# Nanobody replacements against a TetR family regulator

The target is a TetR family transcriptional regulator from Paenibacillus aquistagni.

Target sequence: MPIVSEEYKEKKKRALLQAARRVFIRKGYSLATMQDIIEEAKVSRGALYAYFTSIEHVYVELLRAEDQQDLQFFEQTKTNSSWEQLLQWIDEQRMKLSSREGTLVRANSEFFLAVQDTAGSASSSYILQRYERIIAVLTAFIEAGRSTGEFYPILPTDTIAHSFLSFMDGILLNSSQHGANTIKAQEQVEALIAAMKALLCPVTA

Starting nanobody, numbered sequentially along the chain: EVQLVESGGGLVQAGGSLRLSCVASGIPFSKILLAWYRQPPGNERDWVATILGGRGAYADSVKGRFTVSRDNAKNTLYLQMNSLEPEDTATYYCWDIWNDIWGQGTLVTVSS

Predicted complex (target, then binder):
């Protein structure tokens, strides 16, 4: 077997995950198969199984990659206020609601229900603690704004973080199930912004 | 493979200071988000501080006394702990939130 660089392996893995993303958006999690990914990526069965052992393994790695993009957004050093950074992140999610490609929201819902139904299965530790990690990031973001005098939260910051995630996830899920126009998704995003403004009491210049 | 190693713990009298370090290896420092947690004896781990986007976030119990910082060239997260109190006695852990990796911890004991 020829020796390949870690850089080459990582590039191939990313390409397979992008093909998998398209499959999961199109078919959801429950109906997606390794064969679907083979066909979408135009690779051999052996090429896919060199990187992934199962459809669950593929999905876990895809979520890890997607979560890293969200983390990198909040890691950026900005000249804007924390409030403006939050608004920008919300606006990026709003743009996803109008995306022709679609989102992973439906596949996520199917996946996490399946994990819940197989309690005690050997799921990745990443998945088992994912919710808590997302909350930890959001809470740290709000506390950083509080520490700089930009936010004056009216509830505990972790409560606000939970509420924000629930509201945003609800908009995304309902949009996926019923259509963005039907659920007034754009108006609900505006309601989310208003709710966060009321909860965080941001000091704007 | 990401590894986190904490150091700088020890015994200190109340009112004293310590500086903890968390050295990360096995991944570029730009691809990890590090936080400090602590576990008092017989208790659960509590969040202490996180640095996010160059800004420190702190638990109420340590605000004004602890400062979190990072040195990207050394792949190191720091926790400067001043005006230590006996209630600060705990094992202090570094957590890579992104990869869900914990360090082994460093014990801080604050005597009255």
């Amino acid at each position: 077997m020829p020796i390949v660089s870690e850089e080459y392996k990582e590039k191939k893995k990313r390409a397979l995950l992008q093909a998998a993303r398209r499959v999961f958006i199109r078919k959801g999690y429950s109906l997606a198969t390794m064969q679907d990914i083979i066909e979408e990526a135009k690779v051999s069965r052996g090429a896919l199984y060199a990187y992934f052992t199962s459809i669950e393994h593929v999905y876990v790695e895809l979520l890890r990659a997607e979560d890293q993009q969200d983390l990198q957004f909040f890691e950026q050093t900005k000249t804007n206020s924390s409030w403006e950074q939050l608004l920008q992140w919300i606006d990026e999610q709003r743009m996803k609601l109008s995306s022709r490609e679609g989102t992973l929201v439906r596949a996520n819902s199917e996946f996490f229900l399946a994990v819940q139904d197989t309690a005690g299965s050997a799921s990745s530790s990443y998945i088992l603690q994912r919710y808590e990690r997302i909350i930890a990031v959001l809470t740290a973001f709000i506390e950083a704004g509080r520490s700089t005098g930009e936010f004056y939260p009216i509830l505990p910051t972790d409560t606000i973080a939970h509420s924000f995630l629930s509201f945003m996830d609800g908009i995304l899920l309902n949009s996926s199930q019923h259509g963005a126009n039907t659920i007034k998704a754009q108006e609900q995003v505006e309601a989310l912004i208003a709710a966060m403004k009321a909860l965080l009491c941001p000091v704007t210049a | 493979e990401v590894q986190l190693v904490e150091s700088g713990g020890g015994l200190v009298q109340a009112g004293g200071s310590l500086r903890l370090s968390c050295v990360a290896s096995g991944i570029p420092f730009s691809k990890i988000l590090l936080a400090w947690y602590r576990q008092p004896p017989g208790n659960e781990r509590d969040w202490v501080a996180t640095i996010l986007g160059g800004r420190g976030a702190y638990a109420d119990s340590v605000k004004g006394r602890f400062t979190v910082s990072r040195d990207n060239a050394k792949n190191t997260l720091y926790l400067q702990m001043n005006s230590l109190e006996p209630e600060d006695t705990a094992t202090y852990y570094c957590w890579d939130i992104w990869n869900d990796i914990w360090g082994q911890g460093t014990l801080v004991t604050v005597s009255s």

All structures and effects described here are computed predictions, and no binding was measured.

## Step 1: binder Leu58 and Asn100

Leucine in place of Tyr58 and asparagine in place of Asp100 are modeled together, and appear to enhance binding. Tyr58 grazes target Glu143 and Ser147, and leucine grazes only Ser147. Asparagine gives up the aspartate's faint contact with target Gln129 and Arg133, while binder Leu33 leaves target Leu71. These losses do not explain the gain. The variant becomes the reference, the design on which further replacements are made.

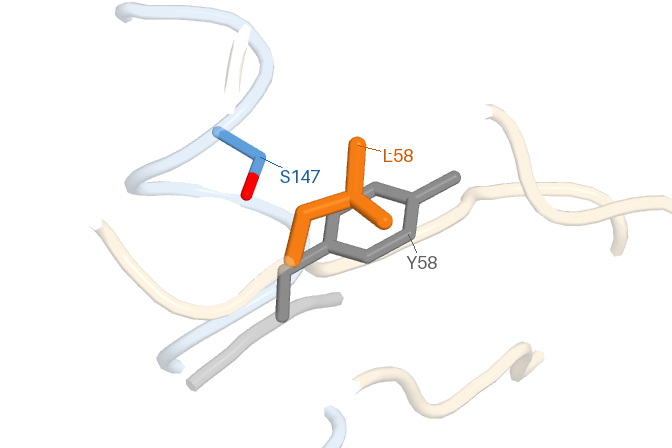
Leucine in place of Tyr58 near target Ser147, with the old side chain gray, the new one orange and target residues blue. Only one of the repeated predictions is pictured each time, with dashes for its possible hydrogen bonds; the text goes by what most predictions agree on, which may be fewer bonds.

## Step 2: binder Ser31, Asp55 and Val97

With serine in place of Lys31, aspartate in place of Arg55 and valine in place of Ile97, predicted binding is far worse. In the reference, Lys31 contacts target Gln68, Arg55 hydrogen-bonds to target Ser82 and Gln85, and Ile97 rests on target Ala136. The variant has no reliable placement. Shortening and reversing the charge at 55 may contribute, but the replacements are not separated, and all are dropped.

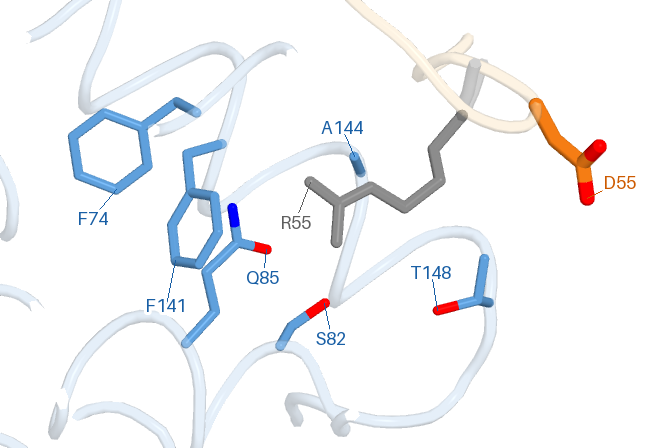
Aspartate in place of Arg55, overlaid on the earlier pose near target Ser82 and Gln85.

## Step 3: binder Asp52

Under aspartate in place of Leu52, the modeled interface becomes much weaker. This CDR2 leucine lies against target Phe74, Glu75, Ala140 and Phe141, and without it no dependable pose emerges. A carboxylate is probably costly to bury among aromatic rings and beside a glutamate. Leucine stays.

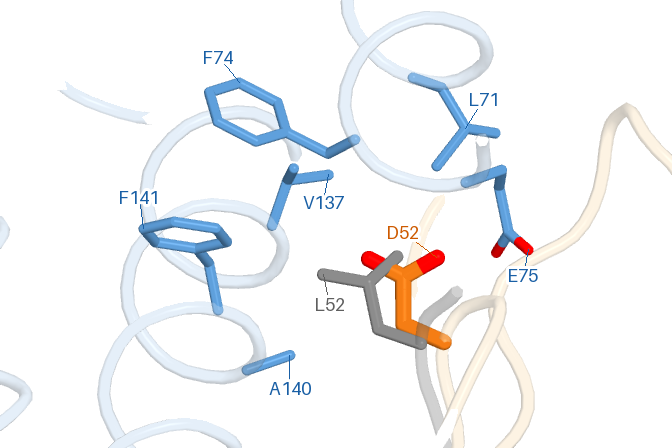
Aspartate in place of Leu52, overlaid on the earlier pose near target Phe74, Glu75 and Phe141.

## Step 4: binder Phe33

For phenylalanine in place of Leu33, the predicted verdict is strongly detrimental. Leu33, in CDR1, fits against target Ala136 and Val137, whereas the variant cannot be positioned with confidence. Both side chains are hydrophobic, so the ring's bulk or shape is the likelier problem. The reference stands.

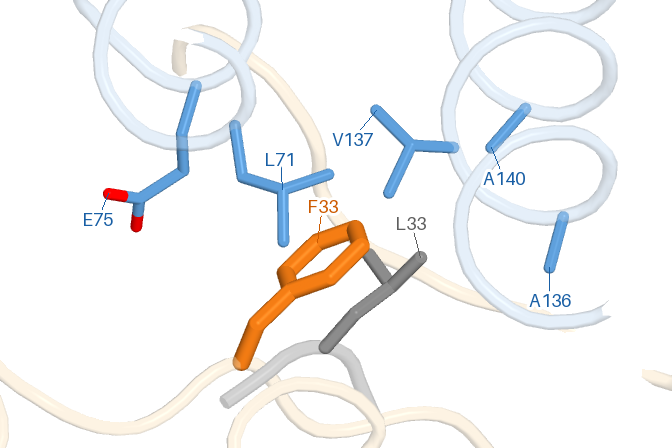
Phenylalanine in place of Leu33 near target Ala136 and Val137.

## Step 5: binder Val32

Built into the reference, valine in place of Ile32 greatly loosens predicted binding. The pose becomes uncertain, although Ile32 only brushes target Leu71 and Glu75. Such light contacts do not explain the effect of removing a single carbon. Valine is discarded.

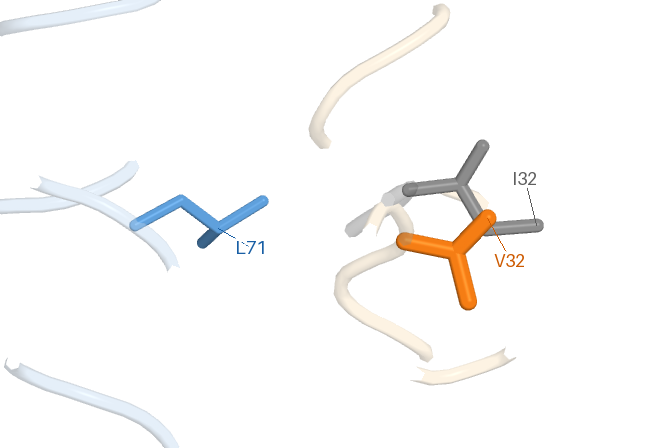
Valine in place of Ile32 near target Leu71.

## Step 6: binder Phe33 and Val55

Phenylalanine in place of Leu33, now modeled with valine in place of Arg55, appears to impair binding. Valine cannot make the arginine's side-chain hydrogen bonds to target Ser82 and Gln85. The decline is smaller than with phenylalanine alone, but neither variant has a trustworthy pose to show why. The reference is unchanged.

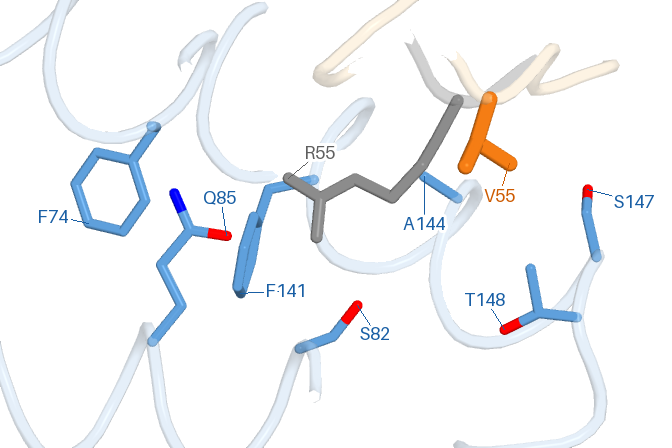
Valine in place of Arg55 near target Ser82, Gln85 and Thr148.

## Step 7: binder Tyr58 and Leu97

With tyrosine in place of Leu58 and leucine in place of Ile97, the target is expected to be bound worse. The restored tyrosine makes a backbone hydrogen bond to target Ser147, Leu97 adds target Val137 to Ala136, and binder Arg55 pairs with target Glu150. However, binder Leu33 loses Val137, binder Trp98 loses target Asp67 and Arg133, and binder Lys63 approaches the like-charged target Arg146. The lost packing may outweigh the new bonds. Neither replacement is kept.

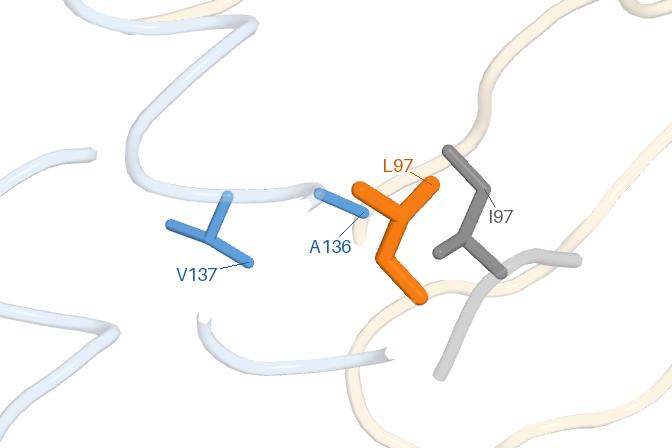
Leucine in place of Ile97 near target Ala136 and Val137.

## Step 8: binder Ile98

Under isoleucine in place of Trp98, the predicted interface becomes stronger. The CDR3 tryptophan spans target Asp67, Gln68, Leu71, Arg133 and Val137, while isoleucine covers just Gln68, Leu71 and Gln72. Elsewhere, binder Gly53 gains a backbone hydrogen bond with target Glu75, and binder Arg55 reaches target Thr148. A compact hydrophobe may let the loops settle better against the target. This variant is the new reference.

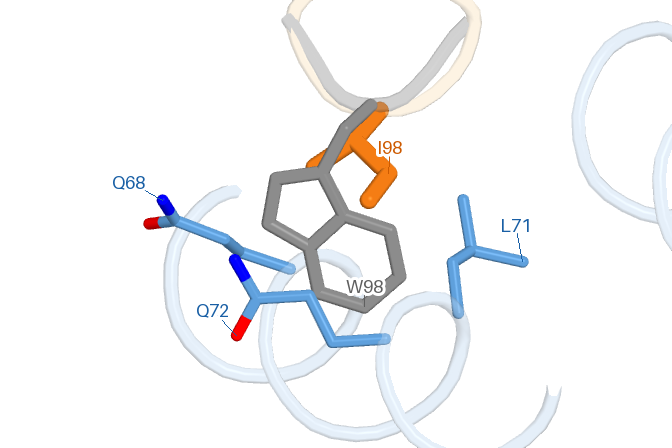
Isoleucine in place of Trp98 near target Gln68, Leu71 and Gln72, with the old binder overlaid on the new pose.

## Step 9: binder Ile52

For isoleucine in place of Leu52, the computed verdict is beneficial. The side chain keeps target Phe74 and Phe141 and exchanges Glu75 for Ala140. With size unchanged, the different branching probably suits this nonpolar patch better. Isoleucine is carried forward.

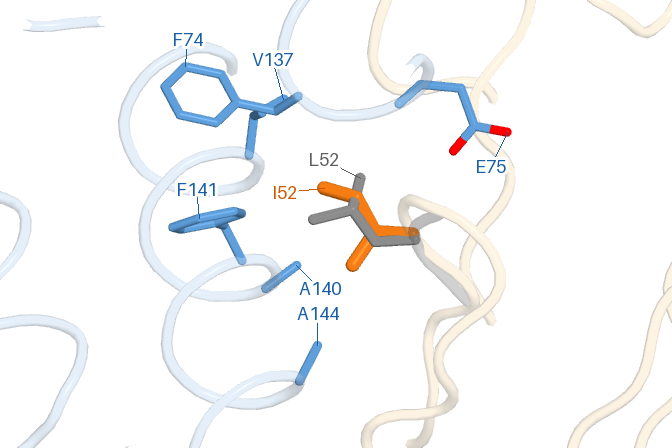
Isoleucine in place of Leu52 near target Phe74, Ala140 and Phe141.

## Step 10: binder Arg33 and Tyr56

Introducing arginine in place of Leu33 and tyrosine in place of Gly56 sharply loosens modeled binding. In the reference, Leu33 meets target Val137 and the Gly56 backbone bonds to target Ser147. The variant finds no convincing placement. A long, charged residue against valine or a ring where glycine sat could each be responsible, and both are dropped.

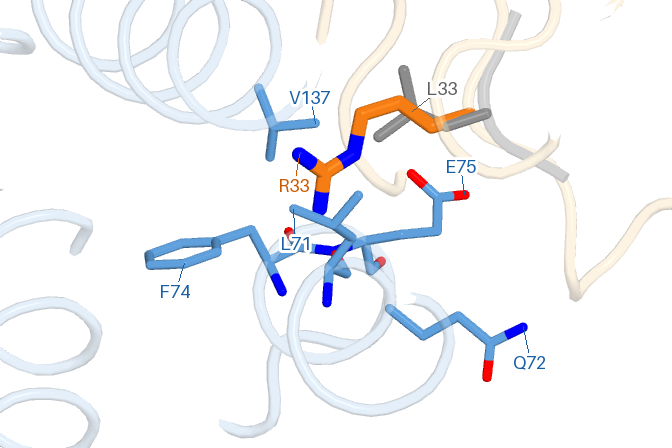
Arginine in place of Leu33, overlaid on the earlier pose near target Leu71, Glu75 and Val137.

## Step 11: binder Tyr31, Phe50 and Phe55

Tyrosine in place of Lys31 is modeled with phenylalanine in place of both Thr50 and Arg55, and binding appears severely impaired. The original residues contact target Gln72, Ala140 and the Ser82–Gln85 site, respectively, and the variant's pose is unresolved. A ring may crowd Ala140, and phenylalanine cannot replace arginine's hydrogen bonds, though no single cause is isolated. The reference stands.

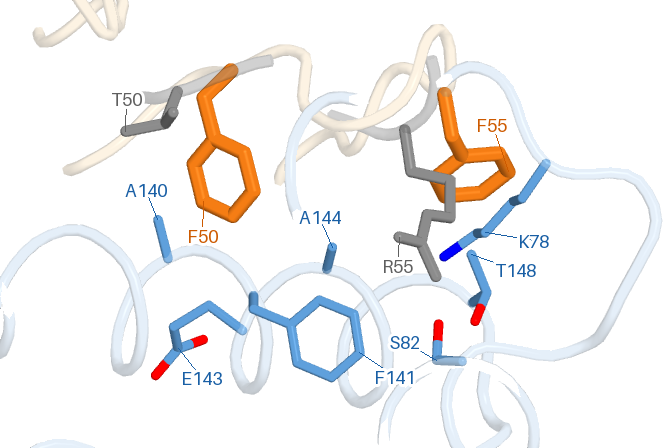
Phenylalanine in place of Arg55 and Thr50 near target Ser82, Ala140 and Thr148.

## Step 12: binder Met32, Asn53 and Ala56

With methionine in place of Ile32, asparagine in place of Gly53 and alanine in place of Gly56, the target is predicted to be bound better. Asn53 keeps the backbone hydrogen bond to target Glu75, lies against that residue and bonds to the backbone of target Thr77. Met32, like isoleucine, only skims Glu75, and Ala56 loses the bond to target Ser147. The asparagine is a plausible but unproven source of the gain. All three enter the reference.

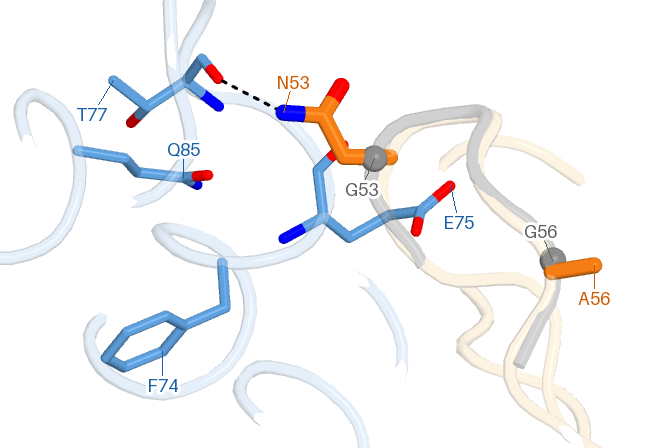
Asparagine in place of Gly53 and alanine in place of Gly56, with target Glu75 and Thr77.

## Step 13: binder Lys52, Asp55 and Val97

Under lysine in place of Ile52, aspartate in place of Arg55 and valine in place of Ile97, the computed interface becomes far weaker. No pose is well supported. Lysine would bring charge to target Phe74 and Phe141, aspartate would forfeit Arg55's salt bridge with target Glu150, and valine could cover less of target Arg133, Ala136 and Val137. Their shares are unknown, and none is retained.

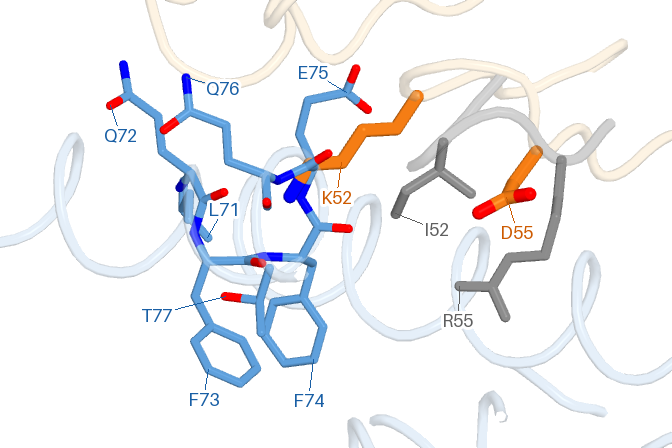
Aspartate in place of Arg55 and lysine in place of Ile52, overlaid on the earlier pose near target Phe74 and Glu75.

## Step 14: binder Asp98

For aspartate in place of Ile98, the predicted verdict is highly detrimental. The backbone hydrogen bond to target Arg133 survives, but packing on target Gln68, Leu71 and Gln72 disappears, and the carboxylate sits near target Glu75. Binder Ser30, Asn53 and Arg55 also lose hydrogen bonds. Repulsion and lost nonpolar contact probably act together. Isoleucine stays.

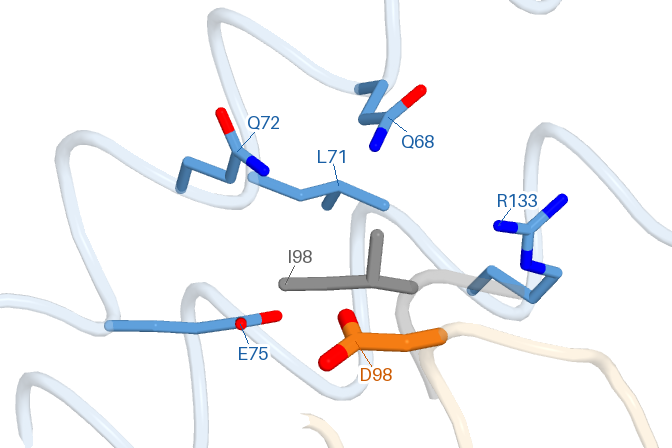
Aspartate in place of Ile98 near target Leu71, Glu75 and Arg133.

## Step 15: binder His33, Lys52 and His53

Added to the reference, histidine in place of both Leu33 and Asn53, with lysine in place of Ile52, greatly loosens predicted binding. The original residues contact target Phe74, Glu75, Thr77, Val137 and Phe141, and the variant has no reliable pose. Polar groups at the hydrophobic positions 33 and 52 may be responsible, but the effects are not separated. All are discarded.

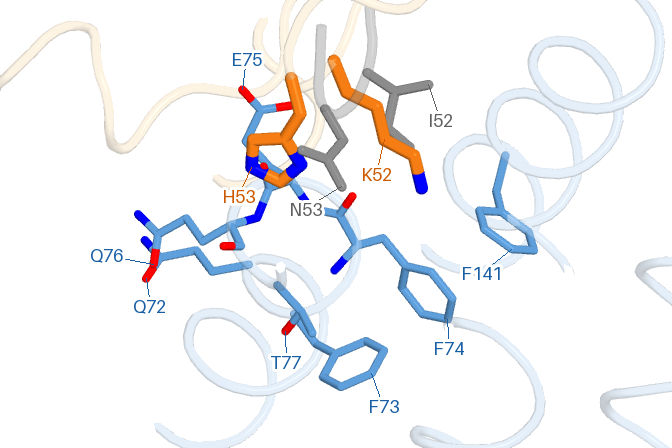
Lysine in place of Ile52 and histidine in place of Asn53, overlaid on the earlier pose near target Phe74, Glu75 and Phe141.

## Final design

The best design comes from step 12 and carries Met32, Ile52, Asn53, Ala56, Leu58, Ile98 and Asn100. It is predicted to bind far better than the starting nanobody, with a confidently modeled interface.

Final sequence: EVQLVESGGGLVQAGGSLRLSCVASGIPFSKMLLAWYRQPPGNERDWVATIINGRAALADSVKGRFTVSRDNAKNTLYLQMNSLEPEDTATYYCWDIINNIWGQGTLVTVSS

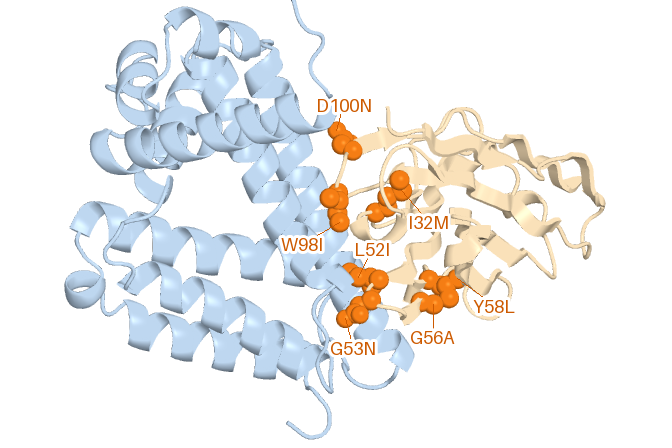
The final complex, with the target pale blue, the binder pale orange and side chains that differ from the start as orange spheres.

## What the target wants from a binder

The predictions favor medium-sized aliphatic side chains on the target's helices. Single replacements support isoleucine at binder position 52 against target Phe74 and Phe141, isoleucine at 98 against target Gln68, Leu71 and Gln72, and leucine at 33 against target Val137. Binder Ile97 extends this packing to target Arg133 and Ala136.

Polar contacts surround these residues, though none is tested alone. Binder Arg55 reaches target Ser82, Gln85 and Glu150, and binder Asn53 bonds to target Glu75 and Thr77. Framework Asp60 and Arg70 form salt bridges with target Arg146 and Glu75, respectively.

The predictions disfavor aspartate at binder positions 52 and 98, phenylalanine at 33 and valine at 32. Every combination that removes Leu33 or Arg55 also fares worse. At 98, a well-fitting hydrophobe is favored over a larger one that touches more of the target.